Interviewer: The target is pyrimidine/purine nucleoside phosphorylase, and the binder is an antibody Fv.
Target sequence: MSQFENVTIIKKANVYYDGKVTSRSILFQDGSKKTLGILMPGQYDFGTDEKEIMEILDGELLVKLPGQEVWSEIKGGQSFEVPAKSRFQMDVKKISDYCCSYIQNS
Starting antibody, heavy and light variable domains: VH: QVQLKQSGPGLVAPSQSLSITCTVSGFSLDDDDVSWVRQPPGKGLEWLGVIFADGSTYYNSALKSRLTISKDNSKSQVFLKMNSLQSEDTARYYCASEDSSNFALDYWGQGTSVTVSA VL: DVLMTQSPLSLPVSLGDQASISCRSSQSLQSHGGGYQLEWYLQKPGQSPKLLIYKGSKRNSGVPNRFSGSGSGTDFTLKISRVEAEDLGVYYCFQNRVSSSTFGGGTKLEIK

Computed backbone of the complex, before any changes:
Amino acid sequence: MSQFENVTIIKKANVYYDGKVTSRSILFQDGSKKTLGILMPGQYDFGTDEKEIMEILDGELLVKLPGQEVWSEIKGGQSFEVPAKSRFQMDVKKISDYCCSYIQNS
Amino acid sequence: QVQLKQSGPGLVAPSQSLSITCTVSGFSLDDDDVSWVRQPPGKGLEWLGVIFADGSTYYNSALKSRLTISKDNSKSQVFLKMNSLQSEDTARYYCASEDSSNFALDYWGQGTSVTVSA
Amino acid sequence: DVLMTQSPLSLPVSLGDQASISCRSSQSLQSHGGGYQLEWYLQKPGQSPKLLIYKGSKRNSGVPNRFSGSGSGTDFTLKISRVEAEDLGVYYCFQNRVSSSTFGGGTKLEIK
């Protein structure tokens, strides 16, 4: 599915790195959360609270995941996971469109 | 009801080792992480390390060479071992676990008072 | 490692006063999902620490709404809008990066 239905969208954007990374929060009826956002070219360092599944809908970036010493290439149509309570780094090569899912422990 | 109960020696000779057991109930060590924190008398809190649900460990870099955190999930026990104790290791030692809803140290043991003296 | 600096070290107040406690980190604590890898704890005399605030600004269950956390990046503030006797004790900020977690030095909230 390329769309979400019956969701709540929080109007105020999430803005990081002076606007170079932005997103909007999408709340689902089951209580789960995703964000839809844009990564401008640049280098970013972010922490995680929940485990994250980062789906790159379009674009190109390198990601350095926790415990890894090398960067992995991610292009549109690919995804990566980041453990909870961790940090990851991105080197974004092209404007990238993403959907992030926040995975709660059950 | 989540509880963390601690046991271990109260008095330790210099250069000896400390072993403290944290017995948990109300959650599974397969699912949640446990951290260790200490507090010297009259001083602040110092994070020592964590053991994750998957068994991986991270330690305070200044103490890493002397610390081992391990667990036995079937017994609901987490262990802190610290080697080569000196007087500055005198402190109250706590284990603490996270609540899955806030990702923070919401549940704390009662603490184990450890004195290092000749 | 991330250095956490709290101020003031001691904060004398009268009951009913507003109190403000500062915490500064040497590195950004920004989380990708919003909020920050920053927590506030209260330790009352003779007790284990208790969680007050997580993700920089979210109150833990059972924490009165007179407590609020704010800040961004490297600068964080805990405010108590009207201090009560049960609020006295030592407040700690804590950055929760998995491999390098650290506490601030503490701020003692006490009666003038």
The structures and effects discussed here are all computed by a structure prediction model, and no experiment has confirmed any of them. Counting residues straight along each chain, what does the candidate with H:E98M + L:S31W do, one mutation in the third heavy loop and one in the first light loop?

Designer: It comes out far behind the incumbent, which is the starting design. There, H:Glu98 forms a salt bridge with the target's Lys85, and L:Ser31 hydrogen-bonds to the target's Asp49. Methionine has no charge to offer a lysine, and tryptophan is far bulkier than serine. Those are plausible reasons, but the new pose is too uncertain to show contacts, and the two effects can't be separated. The incumbent stays.

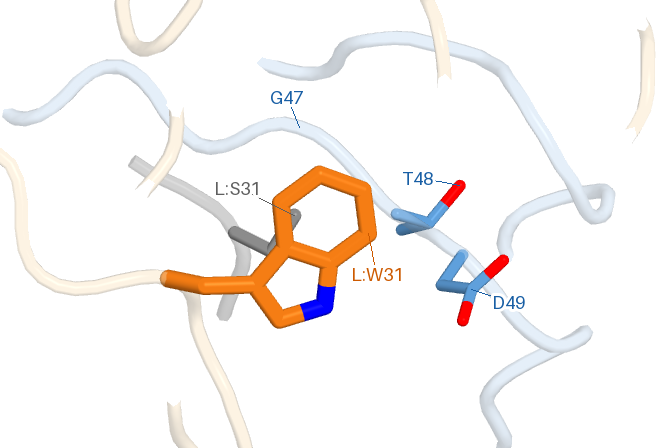
L:S31W near the target's Gly47, Thr48 and Asp49, with the old side chain in gray, the new one in orange and the target's residues in blue. Each close-up shows one of several predicted models, with close polar atoms joined by dashes; only those that persist from model to model count as bonds in the text.

Interviewer: Next is L:L29I + L:K55I, in the first and second light loops. How does that pair fare?

Designer: It comes out behind, and the incumbent is kept. Both original residues sit at the rim: L:Leu29 only grazes the target's Arg87, and L:Lys55 only grazes Asp49. Replacing lysine with isoleucine removes a positive charge beside an acid, which may be part of the cost. The model doesn't settle on a reliable pose, so the share owed to L:L29I is unknown.

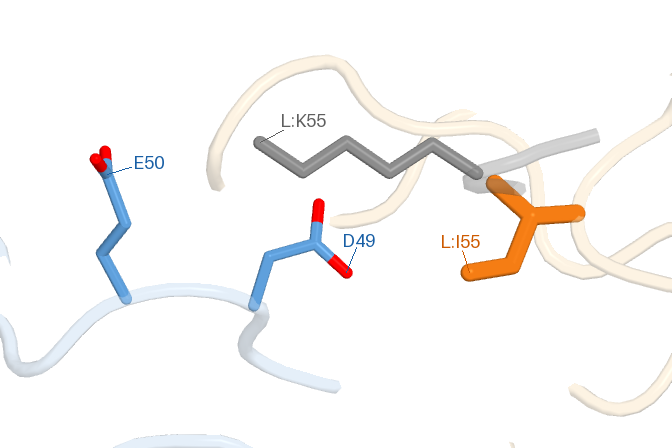
L:K55I beside the target's Asp49 and Glu50.

Interviewer: Then a single mutation in the first light loop, L:Q37W. What happens?

Designer: It is predicted to be very harmful, and here the effect belongs to one residue. In the incumbent, L:Gln37 rests against the target's Gly47, and its side chain hydrogen-bonds to the backbone of Thr48 and Ser86 and to the side chain of Arg87. Tryptophan is larger and can't replace that polar network, which probably explains the loss. No trustworthy pose emerges, and the incumbent stands.

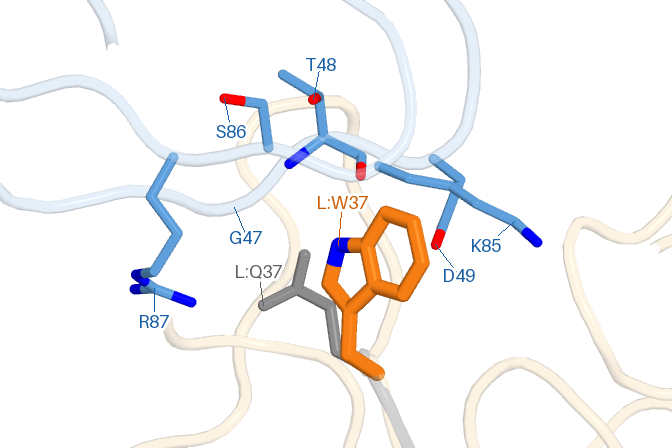
L:Q37W laid onto the earlier design's pose, near the target's Gly47, Thr48, Asp49, Lys85, Ser86 and Arg87.

Interviewer: The following candidate carries H:F103Y + L:K55N. Where does it land?

Designer: Level with the incumbent, so the pair is predicted to be harmless but isn't adopted. H:Tyr103 covers the same target residues as the phenylalanine did, Asp49, Glu50 and Lys85, as one might expect from one aromatic ring replacing another. L:Asn55 has no lasting contact. The binder also shifts: H:Tyr58 gains contacts with the target's Asp45 and Arg87, while L:Gln30 loses its contacts with Tyr16, Phe46 and Gly47. The even result may hide gains and losses that cancel.

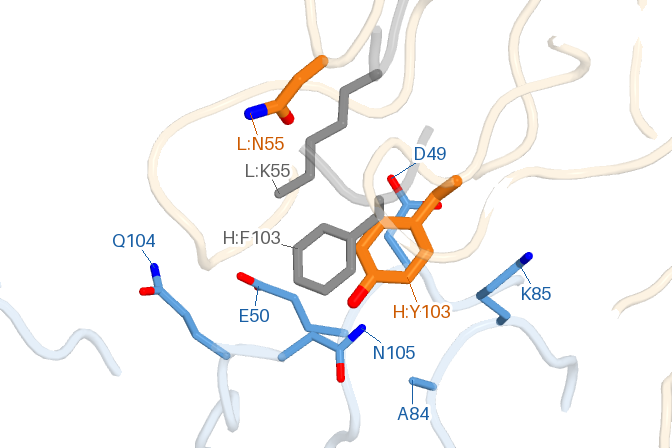
H:F103Y and L:K55N, with the target's Asp49, Glu50, Ala84, Lys85, Gln104 and Asn105.

Interviewer: What about L:G33A + L:Q37S, both in the first light loop?

Designer: That candidate falls far behind, and the incumbent remains. L:Gly33 hydrogen-bonds through its backbone to the target's Lys33, and L:Gln37 holds the polar network around Thr48, Ser86 and Arg87. Serine is polar too, but shorter, so it may not reach the same partners. The pose is unreliable, and the harm can't be divided between the two mutations.

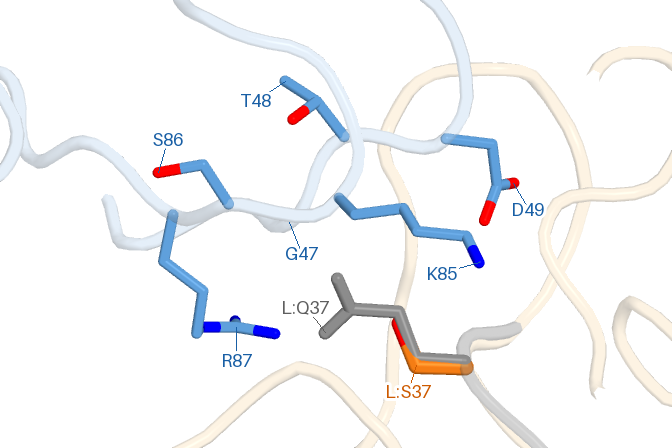
L:Q37S laid onto the earlier design's pose, near the target's Gly47, Thr48, Asp49, Lys85, Ser86 and Arg87.

Interviewer: And L:L29G on its own?

Designer: It comes out behind, so the incumbent is retained. L:Leu29 makes only slight contact with the target's Arg87, so lost contact seems a thin explanation. Glycine is more flexible, and a looser loop might be the larger cost. The model gives no dependable pose with which to check.

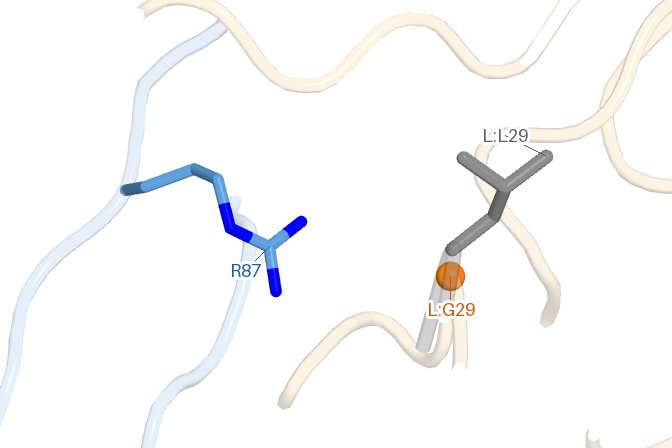
L:L29G near the target's Arg87.

Interviewer: Now H:E98D + L:S100P, one in each third loop. What is the prediction?

Designer: Far behind; the incumbent is unchanged. H:Glu98 has its salt bridge to the target's Lys85, and aspartate keeps the negative charge on a shorter side chain. L:Ser100 has no steady target contact, but proline is rigid and could disturb its loop. Either change might be responsible, and the uncertain pose doesn't say which.

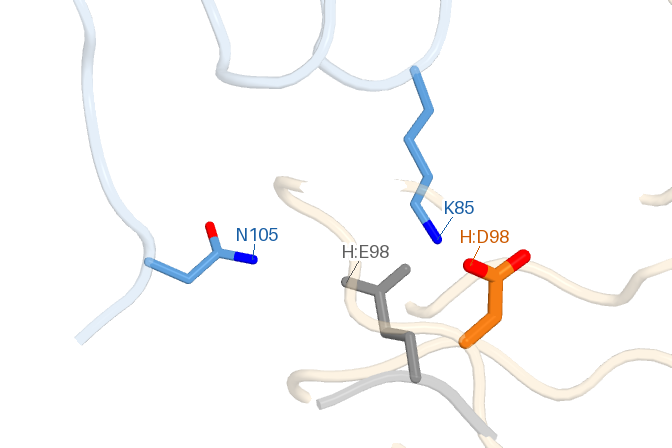
H:E98D laid onto the earlier design's pose, near the target's Lys85 and Asn105.

Interviewer: Next, L:Q30L + L:S99Q, in the first and third light loops?

Designer: This candidate comes out ahead and becomes the incumbent. L:Gln30 already lies against the target's Tyr16 and Phe46; L:Leu30 keeps both, adds Tyr17, and gains a backbone hydrogen bond to Arg87. A greasy side chain suits those aromatic neighbors, a likely source of the gain. L:Gln99 makes no steady contact, as the serine didn't, though its contribution isn't isolated.

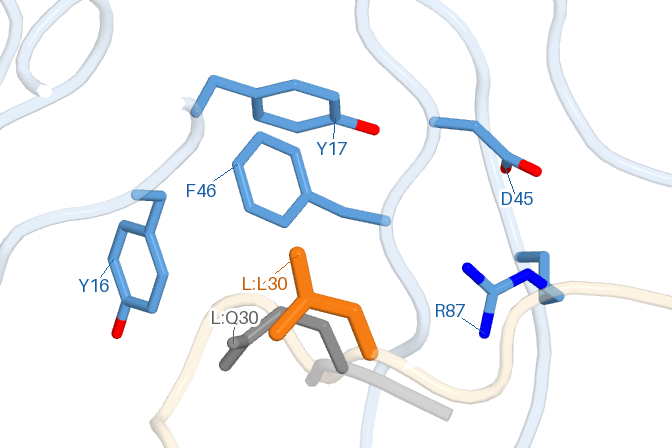
L:Q30L among the target's Tyr16, Tyr17, Asp45, Phe46 and Arg87.

Interviewer: A larger set follows: H:A53P + H:D54S + H:E98D + H:S100D, in the second and third heavy loops. Does it hold up?

Designer: It comes out ahead, and all four mutations are carried forward. H:Asp98 keeps the salt bridge with the target's Lys85, H:Asp100 adds another, and H:Asp32 forms one as the pose shifts. H:Pro53 now touches Lys85 instead of Asn105, and H:Ser54 just reaches Pro66 and Gly67. H:Phe52 also comes to rest on Ser86 and Arg87. More negative charge around a lysine is a sensible reason for the gain, but no single mutation can claim it.

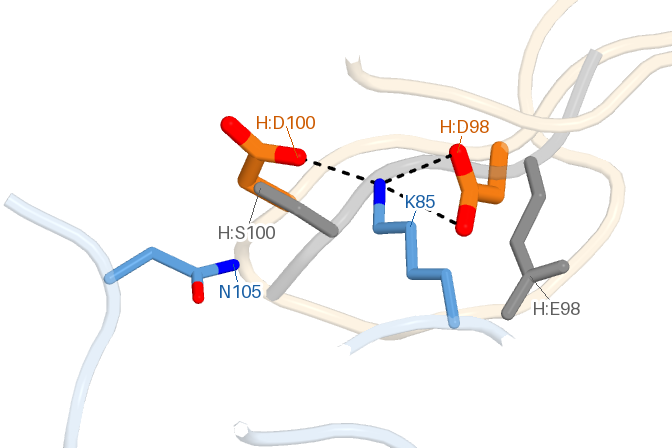
H:E98D and H:S100D near the target's Lys85 and Asn105, with the old binder laid onto the new pose.

Interviewer: What does L:L30R + L:N96H do to that design?

Designer: It is predicted to be very harmful, and the incumbent stays. L:Leu30 sits against the target's Asn14 and Tyr16, while L:Asn96 only brushes Arg87. Arginine puts a charge where a greasy side chain was resting, which may be costly. The pose is too uncertain to confirm that, or to clear L:N96H.

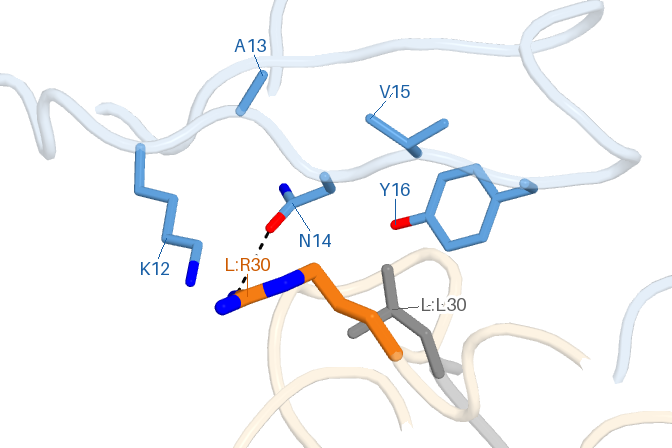
L:L30R near the target's Lys12, Ala13, Asn14, Val15 and Tyr16.

Interviewer: H:F52Y + H:F103Y swaps two phenylalanines for tyrosines. With what effect?

Designer: The candidate moves ahead and replaces the incumbent. H:Tyr52 keeps the contacts with the target's Lys85, Ser86 and Arg87, and H:Tyr103 keeps those with Asp49 and Lys85. Since the listed contacts don't change, they don't explain the gain. Tyrosine's hydroxyl may simply suit these charged, polar surroundings better, and the pair can't be split.

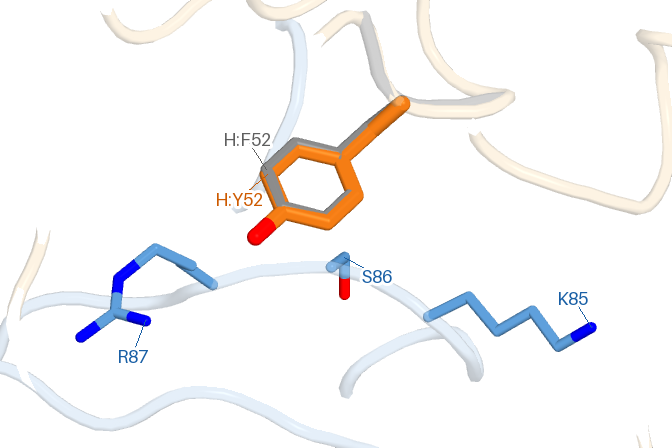
H:F52Y against the target's Lys85, Ser86 and Arg87.

Interviewer: Then H:Y58D + L:K55L, in the two second loops?

Designer: Far behind, so the incumbent is kept. H:Tyr58 rests on the target's Arg87, and L:Lys55 now forms a salt bridge with Asp49. Leucine can't keep that charge pairing, a probable part of the loss. Aspartate might have been expected to suit an arginine, yet it doesn't rescue the pair, and no reliable pose shows why.

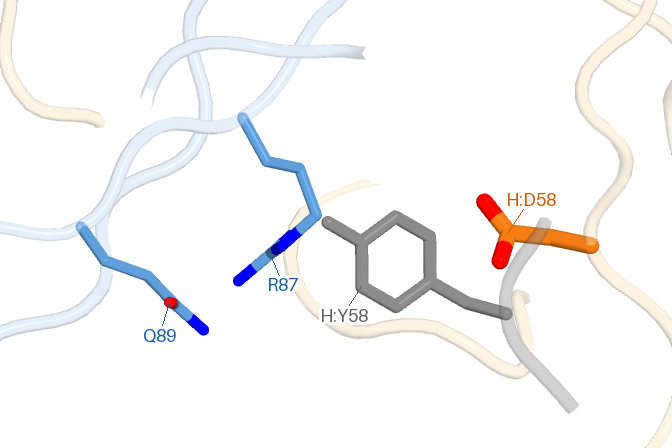
H:Y58D near the target's Arg87 and Gln89.

Interviewer: L:S31G is a lone mutation in the first light loop. How does it do?

Designer: It comes out ahead and is carried forward, with the credit to this mutation alone. The hydrogen bond to the target's Tyr16 comes from the backbone at position 31, so it survives the loss of serine's side chain. L:Gln37 loses a hydrogen bond to Asp49, so the contacts don't account for the improvement. Glycine's flexibility may let the loop settle better.

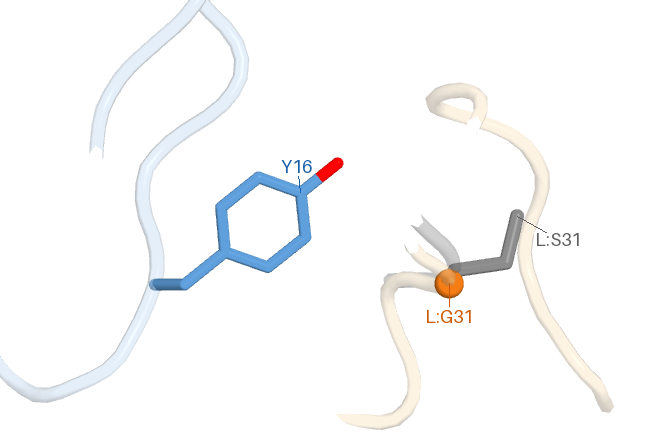
L:S31G beside the target's Tyr16.

Interviewer: What of H:D100W + H:Y103N, both in the third heavy loop?

Designer: That comes out behind, and the incumbent holds. H:Trp100 gives up the salt bridge with the target's Lys85 and lies against Ala84, Lys85 and Asn105 instead. H:Asn103 hydrogen-bonds to Asp49 and Lys85 but only rests on Asp49. New contacts don't make up for losing an acid and an aromatic ring, it seems, though the two losses come together.

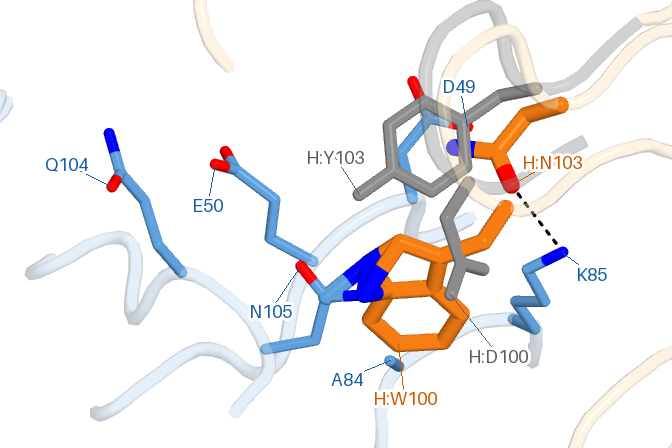
H:Y103N and H:D100W near the target's Asp49, Glu50, Ala84, Lys85, Gln104 and Asn105.

Interviewer: And H:Y103I + L:G33Y?

Designer: It lands far behind, leaving the incumbent in place. H:Ile103 hardly meets the target's Asp49 and loses Lys85, a poor exchange for tyrosine's broad ring. L:Tyr33 keeps the backbone bond to Lys33 and gains contact with Lys33 and Tyr102. Elsewhere, H:Asp100 loses its salt bridge with Lys85, and L:His32 its hydrogen bond to Tyr102. The blame is shared.

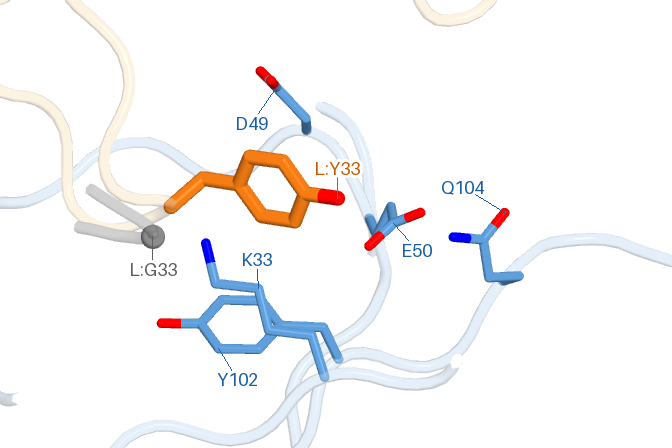
L:G33Y near the target's Lys33, Asp49, Glu50, Tyr102 and Gln104.

Interviewer: Four mutations arrive together next: H:S54V + L:L30I + L:G33M + L:R97G. What is the outcome?

Designer: Far behind again, with no change of incumbent. H:Val54 and L:Ile30 keep their predecessors' contacts, with the target's Pro66 and with Asn14 and Tyr16. L:Met33 touches Tyr102 but loses the backbone bond to Lys33. L:Gly97 keeps a backbone bond to Arg87 but loses arginine's contacts with Asp45 and Phe46. The last two look the likelier culprits, though the set doesn't prove it.

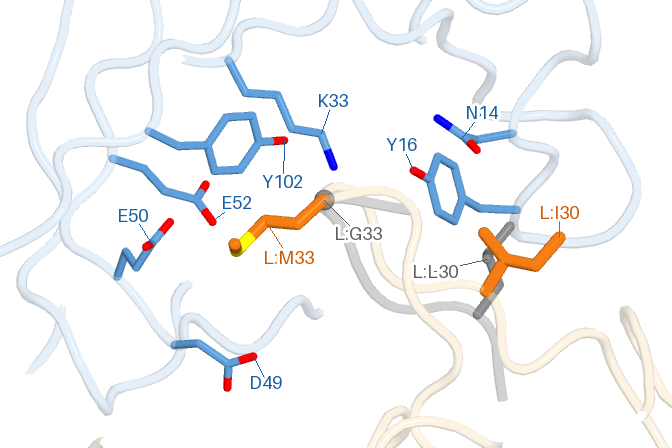
L:G33M and L:L30I among the target's Asn14, Tyr16, Lys33, Asp49, Glu50, Glu52 and Tyr102.

Interviewer: How about H:S56D + L:Q37K?

Designer: This one comes out ahead and becomes the incumbent. L:Gln37 has been only grazing the target's Asp49; L:Lys37 forms a salt bridge with it, a natural match of charges. H:Asp56 keeps the side-chain hydrogen bond to Gly67's backbone and adds contact with Pro66. Backbone bonds to Tyr16 and Tyr102 also pass from L:His32 to its glycine neighbors. The two mutations share the credit.

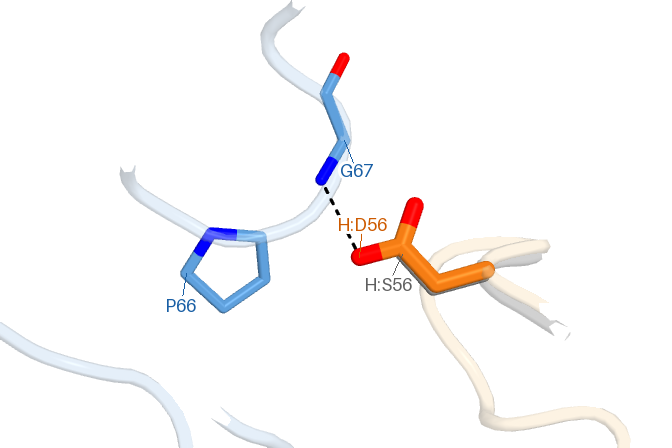
H:S56D beside the target's Pro66 and Gly67.

Interviewer: Which design is best overall, then?

Designer: The one just described, predicted to be far better than the start.
Final antibody, heavy and light variable domains: VH: QVQLKQSGPGLVAPSQSLSITCTVSGFSLDDDDVSWVRQPPGKGLEWLGVIYPSGDTYYNSALKSRLTISKDNSKSQVFLKMNSLQSEDTARYYCASDDDSNYALDYWGQGTSVTVSA VL: DVLMTQSPLSLPVSLGDQASISCRSSQSLLGHGGGYKLEWYLQKPGQSPKLLIYKGSKRNSGVPNRFSGSGSGTDFTLKISRVEAEDLGVYYCFQNRVQSSTFGGGTKLEIK

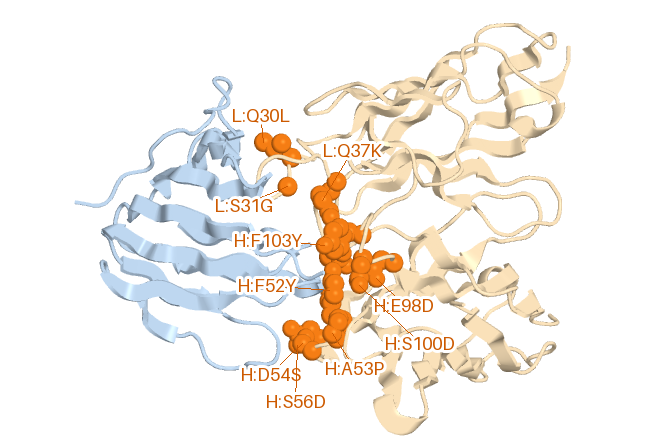
The whole final complex, with the target in pale blue, the antibody in pale orange and the side chains that differ from the start as orange spheres.

Interviewer: What does this target want from a binder?

Designer: The predictions favor matching its charges. Around the target's Lys85 they favor acids, here H:Asp32, H:Asp98 and H:Asp100, although H:E98D also appears in a losing pair, so the surroundings matter. Around Asp49 they favor lysines at L:37 and L:55. Tryptophan at L:37 is harmful by itself; greasy replacements at L:55 appear only in losing pairs.

Aromatic rings suit H:52, H:58 and H:103, over Lys85, Arg87 and Asp49. At H:103, asparagine and isoleucine both sit in losing pairs. L:30 favors a greasy leucine against Tyr16, and arginine there is best avoided, with the caveat that it was paired.

The first light loop also seems to want glycine at L:31 and L:33. L:S31G helps alone, while alanine, tyrosine and methionine at L:33 all fall in losing combinations. L:Leu29 is worth keeping, since glycine there does harm alone. L:Arg97 also looks worth keeping for Asp45 and Phe46, despite lying near the like-charged Arg87. At the edge, H:Asp56 suits Pro66 and Gly67, though its benefit isn't separated from L:Q37K.